Substitutions in a minibinder against a phage metallopeptidase domain

The target is a phage metallopeptidase domain-containing protein from Bacillales, with this modelled sequence: MNLKKSVLNRLVSDMLLRSGSGVAVKLESRFPGGRLIGGKYGMDAHAVTMYTEVIQQQCLQLFGSLESVYDYFTVVFAHELGHAMDDELSVMIERLDAAEDERARTEIALQIEEKAWSYARGWLTEVDPSFISVIIEQSLAAYHEELAPVTA

The starting design is an 82-residue minibinder: SKEAFLKGVEILKKLEKGDFDKVLQVQQVVVKSDNDAQKKILLEKVNAIYDVFDEPEDNEEVQAKLEKAKQSLISFLEALAQ

In silico complex, binder last:
Amino acid sequence: MNLKKSVLNRLVSDMLLRSGSGVAVKLESRFPGGRLIGGKYGMDAHAVTMYTEVIQQQCLQLFGSLESVYDYFTVVFAHELGHAMDDELSVMIERLDAAEDERARTEIALQIEEKAWSYARGWLTEVDPSFISVIIEQSLAAYHEELAPVTA
Amino acid sequence: SKEAFLKGVEILKKLEKGDFDKVLQVQQVVVKSDNDAQKKILLEKVNAIYDVFDEPEDNEEVQAKLEKAKQSLISFLEALAQ
Repeated sequence: MNLKKSVLNRLVSDMLLRSGSGVAVKLESRFPGGRLIGGKYGMDAHAVTMYTEVIQQQCLQLFGSLESVYDYFTVVFAHELGHAMDDELSVMIERLDAAEDERARTEIALQIEEKAWSYARGWLTEVDPSFISVIIEQSLAAYHEELAPVTA
Repeated sequence: SKEAFLKGVEILKKLEKGDFDKVLQVQQVVVKSDNDAQKKILLEKVNAIYDVFDEPEDNEEVQAKLEKAKQSLISFLEALAQ
């Protein structure tokens, strides 16, 4: 099933207005290299790219159907806009690059992602909060696993 | 800015049905306006173009709807660029 570009562009328009963001937005089918990346904010270009085939794959994997795929797109897009609106992002990336301890890197990466989600939640007022929470929890699961206390 | 609005006008004059990437460029110009009421009106006019793109047929009636939607947005952008 191909997502309707007119619907996606309307979702983009509404979110850009709500966030006040001036990012450039591109819609592409797949992320280069085969990684399952649904969206990406690029700091240098100040641009968000959404990968619509990956969005469909992720929605199917997480929810078992495409019934909510447009809400899924909206949540992922809002997350990338969260990065775009984060004035501290470049400083945090520098801290991440400078950290030599793996746990410290994971903690910094988690903080970056959590801040993006805090912005996104503020804009996602018309999407079911439990739907949003499932996506956030899935996106942060690897960080939480890495940072969990060692039981042995 | 005036230059951005006029660039949007030039894109719209050349716009054909299904040019989603070009409409997205105009949309991004529109959302950078400092006036929220103007942004809302402009985005409604952009959405009218998407409504025409969703029409399955491409006949004289659909082309007339497209030109009307394009001209409505063009006129508003030109007024803002003054």

The site runs along a helical stretch of the target, from K5 to L17, through a loop at G20 to V23 and onto a strand at A24 and V25. The binder faces it with helices 2 and 3. All structures and binding effects here come from computation, not experiment. Each variant is made from and compared with the incumbent, the best design so far. Residues belong to the binder unless marked as the target's.

1. Q: Y50 on helix 3 lies against target S6, N9 and R10, hydrogen bonding to that asparagine, while K68 on helix 4 has no lasting contact. What do Y50F and K68A do?
A: The variant is predicted to bind worse. No reliable pose emerges. Loss of the tyrosine hydroxyl is the likelier cause, though the substitutions are not separated.

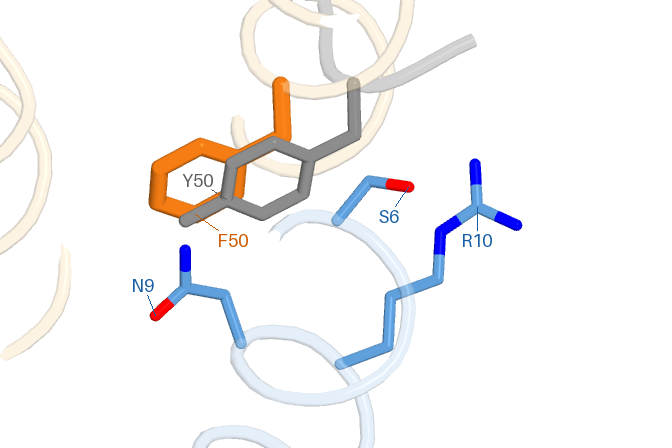
Y50F beside target S6, N9 and R10, with the old side chain gray, the new one orange and target residues blue. Throughout, dashed lines are the polar contacts of just the one model drawn; the text goes by what most predictions agree on, which may be fewer bonds.

2. Q: On helix 3, N47 grazes target R10, while D54 forms a salt bridge with it and hydrogen bonds to target S6. What about N47W with D54L?
A: Predicted binding is worse, and the binder's placement is uncertain. Removing a negative charge beside the arginine could be responsible, as could the tryptophan's bulk.

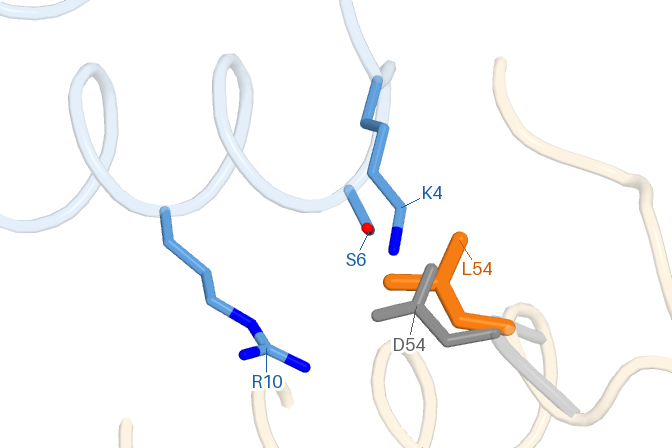
D54L laid onto the earlier pose, with target K4, S6 and R10.

3. Q: On helix 2, F20 rests on target K5 and S6. Q28 touches target A24 and V25, hydrogen bonding to the latter's backbone. How do F20Y and Q28M fare?
A: This variant is predicted to bind better and becomes the incumbent. Y20 also reaches target N9, while M28 leaves the strand for target G22. L24 gains target V12 and S13, Q27 moves its backbone hydrogen bond from target N9 to S13, and V31 and K32 lose target L16 and G22, respectively. Tyrosine may suit its polar neighbours, but either substitution could contribute.

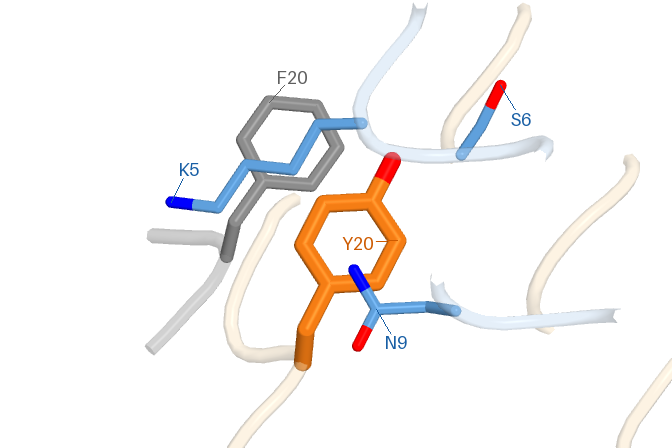
F20Y with target K5, S6 and N9.

4. Q: Y20 now covers target K5, S6 and N9. What follows from Y20A?
A: Far worse binding is predicted, with no dependable pose. A methyl group cannot cover what a ring does, which suggests that the ring anchors this end of the interface.

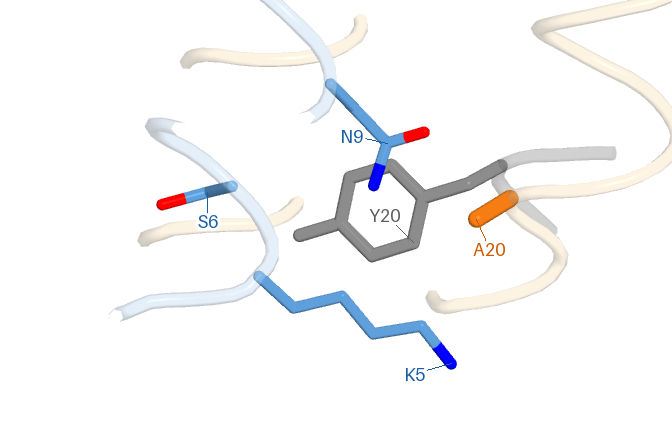
Y20A laid onto the earlier pose, with target K5, S6 and N9.

5. Q: Q27 on helix 2 touches target S13 and L17, hydrogen bonding to the serine's side chain and backbone. M28 meets target G22. What happens with Q27I and M28L?
A: The design is predicted to bind far better, and both substitutions carry forward. I27 sits against target S13, L16 and L17, while L28 brushes target G22, V23 and A24. K39 gains packing and a backbone hydrogen bond at target L17. L24 and Y50 lose packing on target S13, and D54 its bond to target S6. A branched hydrocarbon plausibly suits the target's leucines better than an amide does.

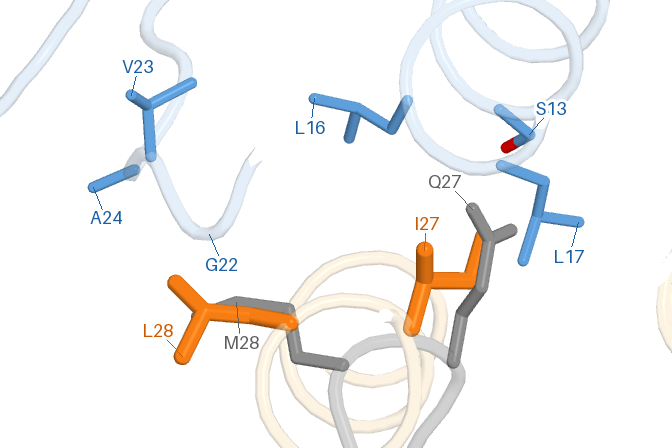
Q27I and M28L with target S13, L16, L17, G22, V23 and A24.

6. Q: Y20 contacts target K5, S6 and N9. Y50 lies on target N9 and R10, with a backbone hydrogen bond to the latter and a hydrogen bond to target S13. What of Y20L with Y50W?
A: The pair is predicted to bind far worse. The binder cannot be placed with confidence. Leucine may cover too little, tryptophan may crowd its site, or both.

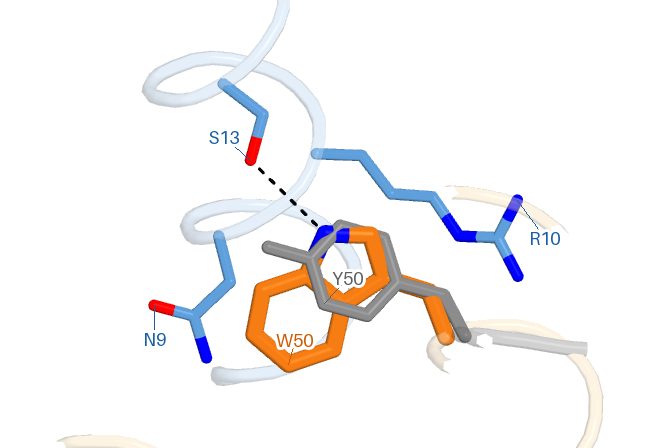
Y50W with target N9, R10 and S13.

7. Q: Take the same tyrosines, Y20 by target K5, S6 and N9 and Y50 by target N9, R10 and S13. What if Y20F and Y50F remove their hydroxyls?
A: Modelled binding is far worse. F20 keeps target S6 and N9, and F50 keeps target N9 and R10 without the tyrosine's hydrogen bonds. D54 regains its bond to target S6. Rings alone seem a poorer match for this polar surface.

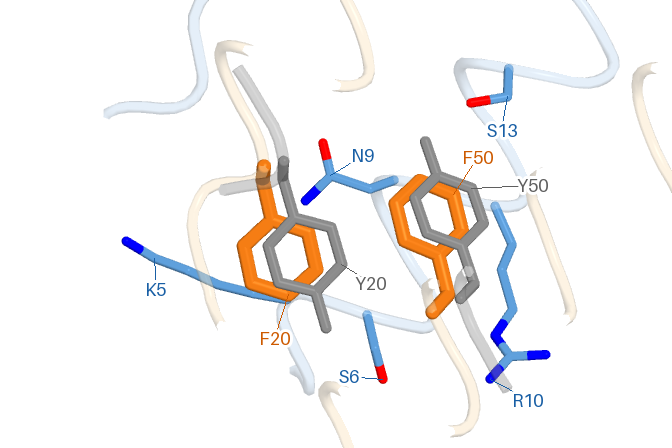
Y50F and Y20F with target K5, S6, N9, R10 and S13.

8. Q: Y20 sits on target K5, S6 and N9, while K39 on helix 3 touches target L17 and hydrogen bonds to its backbone. How does Y20F with K39Q compare?
A: It is predicted to bind worse. F20 keeps the same neighbours, and Q39 keeps the hydrogen bond but not the packing. Either the hydroxyl or lysine's long aliphatic stem may be missed.

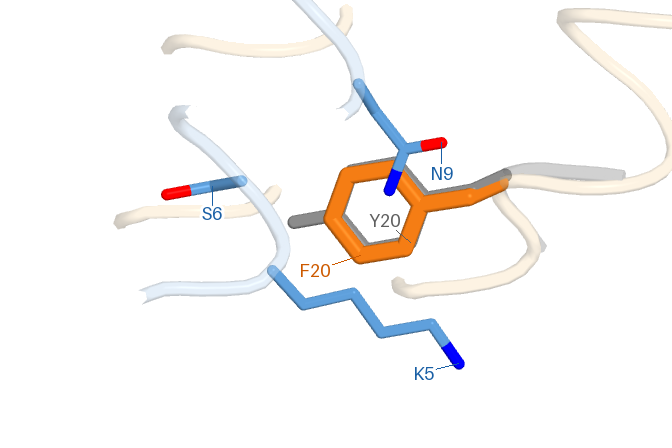
Y20F with target K5, S6 and N9.

9. Q: F5 on helix 1 has no persistent contact, and I27 meets target S13, L16 and L17. What do F5L and I27Q bring?
A: The prediction is far worse binding. Q27 recovers its hydrogen bonds to target S13 but loses target L16, and D54 bonds to target S6 again. Hydrophobic packing appears to outweigh hydrogen bonding at position 27, although F5L could also affect the fold.

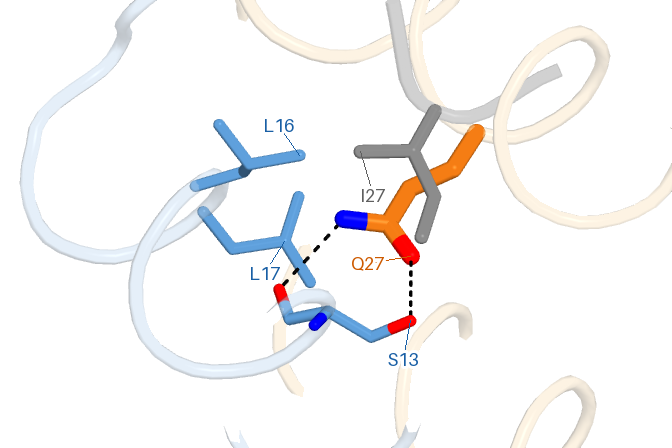
I27Q with target S13, L16 and L17.

10. Q: L43 on helix 3 leans on target D14 and L17. What does L43H do?
A: This one is predicted to bind worse. H43 keeps both neighbours and hydrogen bonds to target D14, but K39 loses its bond to the backbone of target L17. The new bond may not repay the cost of stripping water from a polar ring.

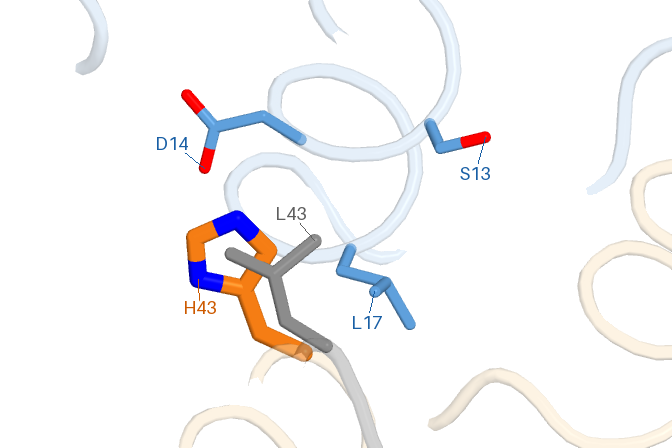
L43H with target S13, D14 and L17.

11. Q: K39 engages target L17, and Y50 engages target N9, R10 and S13. Where do K39A and Y50D lead?
A: The variant is predicted to bind far worse, in a different pose. A39 has no stable contact, and D50 only skims target S6. Shortening both side chains probably removes support along helix 3.

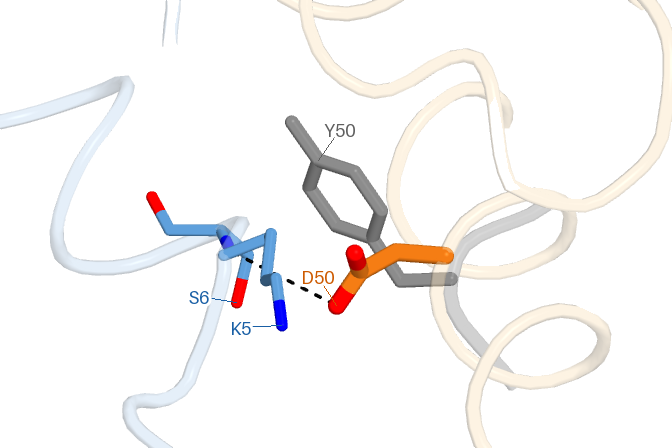
Y50D with target K5 and S6, the old binder laid onto the new pose.

12. Q: L24 on helix 2 rests against target V12. How does L24Q fare?
A: Binding is expected to be worse. Q24 turns to target V25, touching it and hydrogen bonding to its backbone, and D54 bonds to target S6. These gains apparently cannot replace the nonpolar contact with target V12.

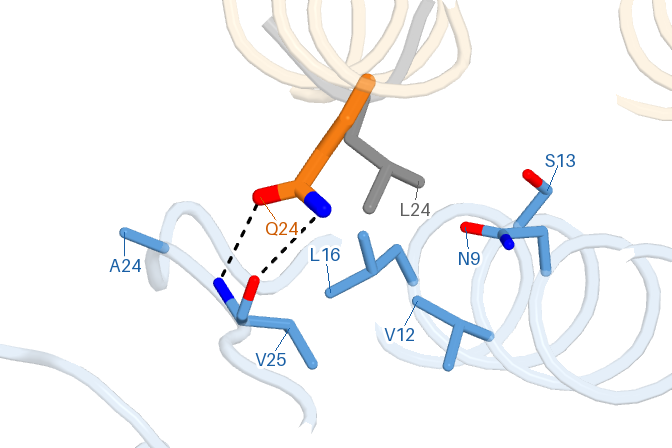
L24Q with target N9, V12, S13, L16, A24 and V25.

13. Q: L24 touches target V12, and V31, further along helix 2, touches target L17 and G20. What about L24K with V31M?
A: Together they are predicted to bind worse. K24 hydrogen bonds to target N9 and the backbone of target V25, M31 meets target L16, G20 and S21, and D54 bonds to target S6. Leaving target V12 may again be costly, but methionine's share is unknown.

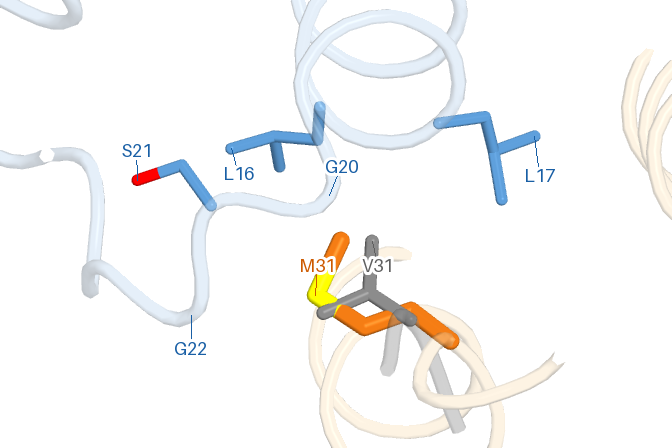
V31M with target L16, L17, G20, S21 and G22.

14. Q: L42 on helix 3 touches target L17. What is the effect of L42H?
A: Predicted binding is about the same, and the incumbent stays. H42 still touches target L17, so this position seems more tolerant of histidine than position 43.

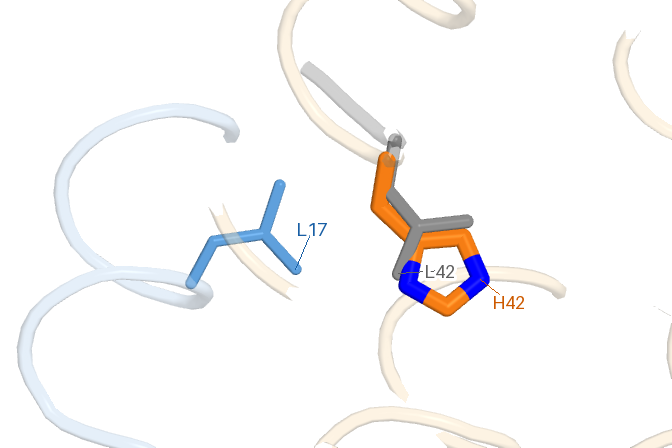
L42H with target L17.

15. Q: Y50 combines packing on target N9 and R10 with hydrogen bonds to target R10 and S13. What happens with Y50L?
A: The leucine variant is predicted to bind worse. L50 keeps the packing without the bonds. Helix 2 also shifts: Y20 trades packing on target N9 for a backbone hydrogen bond, L24 moves from target V12 to target L27, and I27 from target L16 to target N9. The tyrosine may help position both helices.

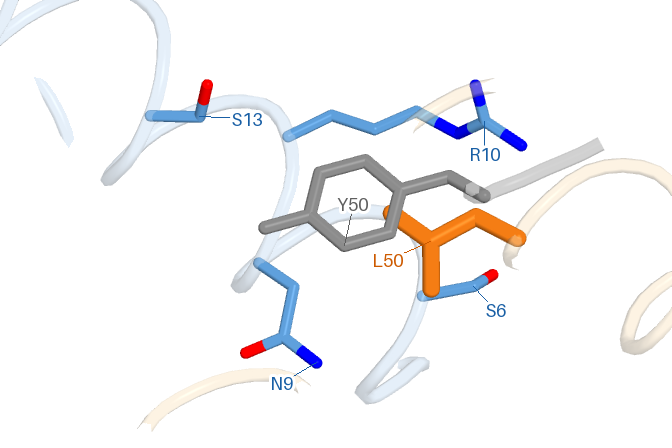
Y50L with target S6, N9, R10 and S13.

16. Q: With Y50 still spanning target N9, R10 and S13, what does Y50N give?
A: Worse binding is predicted. N50 touches target S6 and hydrogen bonds to its backbone, and helix 2 rearranges as with Y50L. Polarity without tyrosine's reach seems insufficient.

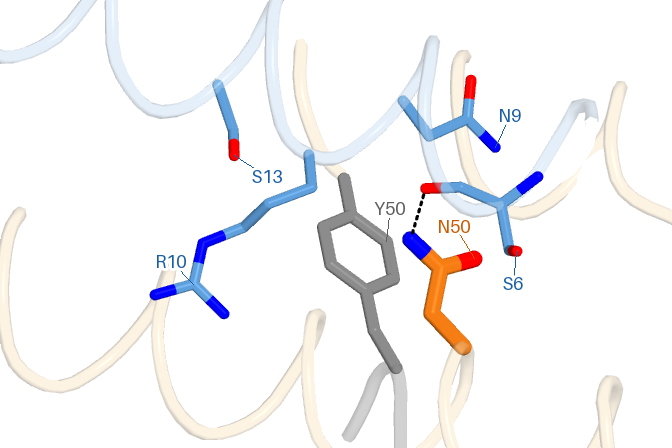
Y50N with target S6, N9, R10 and S13.

17. Q: D34, in the loop between helices 2 and 3, makes no consistent contact with the target. What comes of D34L?
A: The variant is predicted to bind better and becomes the incumbent. L34 lightly touches target L17, while K39 loses its hydrogen bond to that residue's backbone. Removing a charge near a hydrophobic patch may help, but the contacts do not clearly explain the gain.

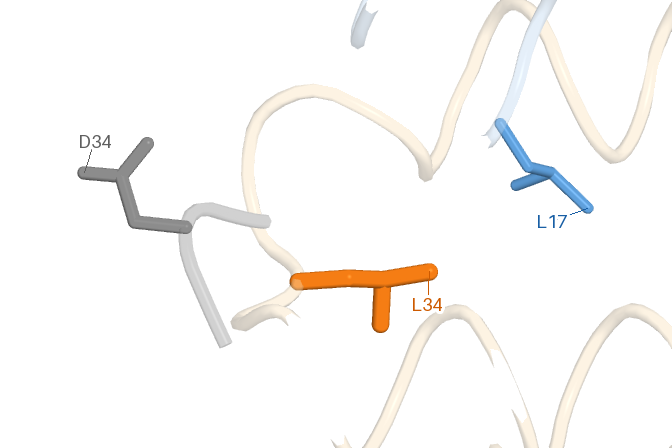
D34L with target L17, the old binder laid onto the new pose.

The best design overall is variant 17, carrying F20Y, Q27I, Q28L and D34L. It is predicted to bind far better than the start, with a confidently modelled interface.

Its sequence is: SKEAFLKGVEILKKLEKGDYDKVLQVILVVVKSLNDAQKKILLEKVNAIYDVFDEPEDNEEVQAKLEKAKQSLISFLEALAQ

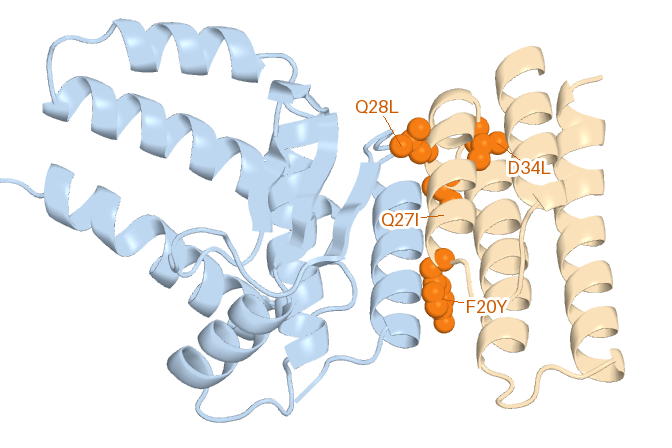
The final complex, with the target pale blue, the binder pale orange and side chains that differ from the start as orange spheres.

So what does this target want from a binder? Along the polar stretch of target K5, S6, N9, R10 and S13, the predictions favor tyrosines at binder positions 20 and 50, each offering a broad ring and a hydroxyl. The acidic D51 and D54 pair with target R10, though neither is tested alone.

Around target V12, L16 and L17, they favor aliphatic side chains: leucine at binder positions 24, 34 and 43, and isoleucine at 27. V31, K39 and the more tolerant position 42 also surround target L17, while L28, introduced together with I27, meets target V23 and A24.

The predictions argue against shrinking either tyrosine, removing both hydroxyls, or placing polar side chains at binder positions 24, 27 and 43, even when those side chains make new hydrogen bonds.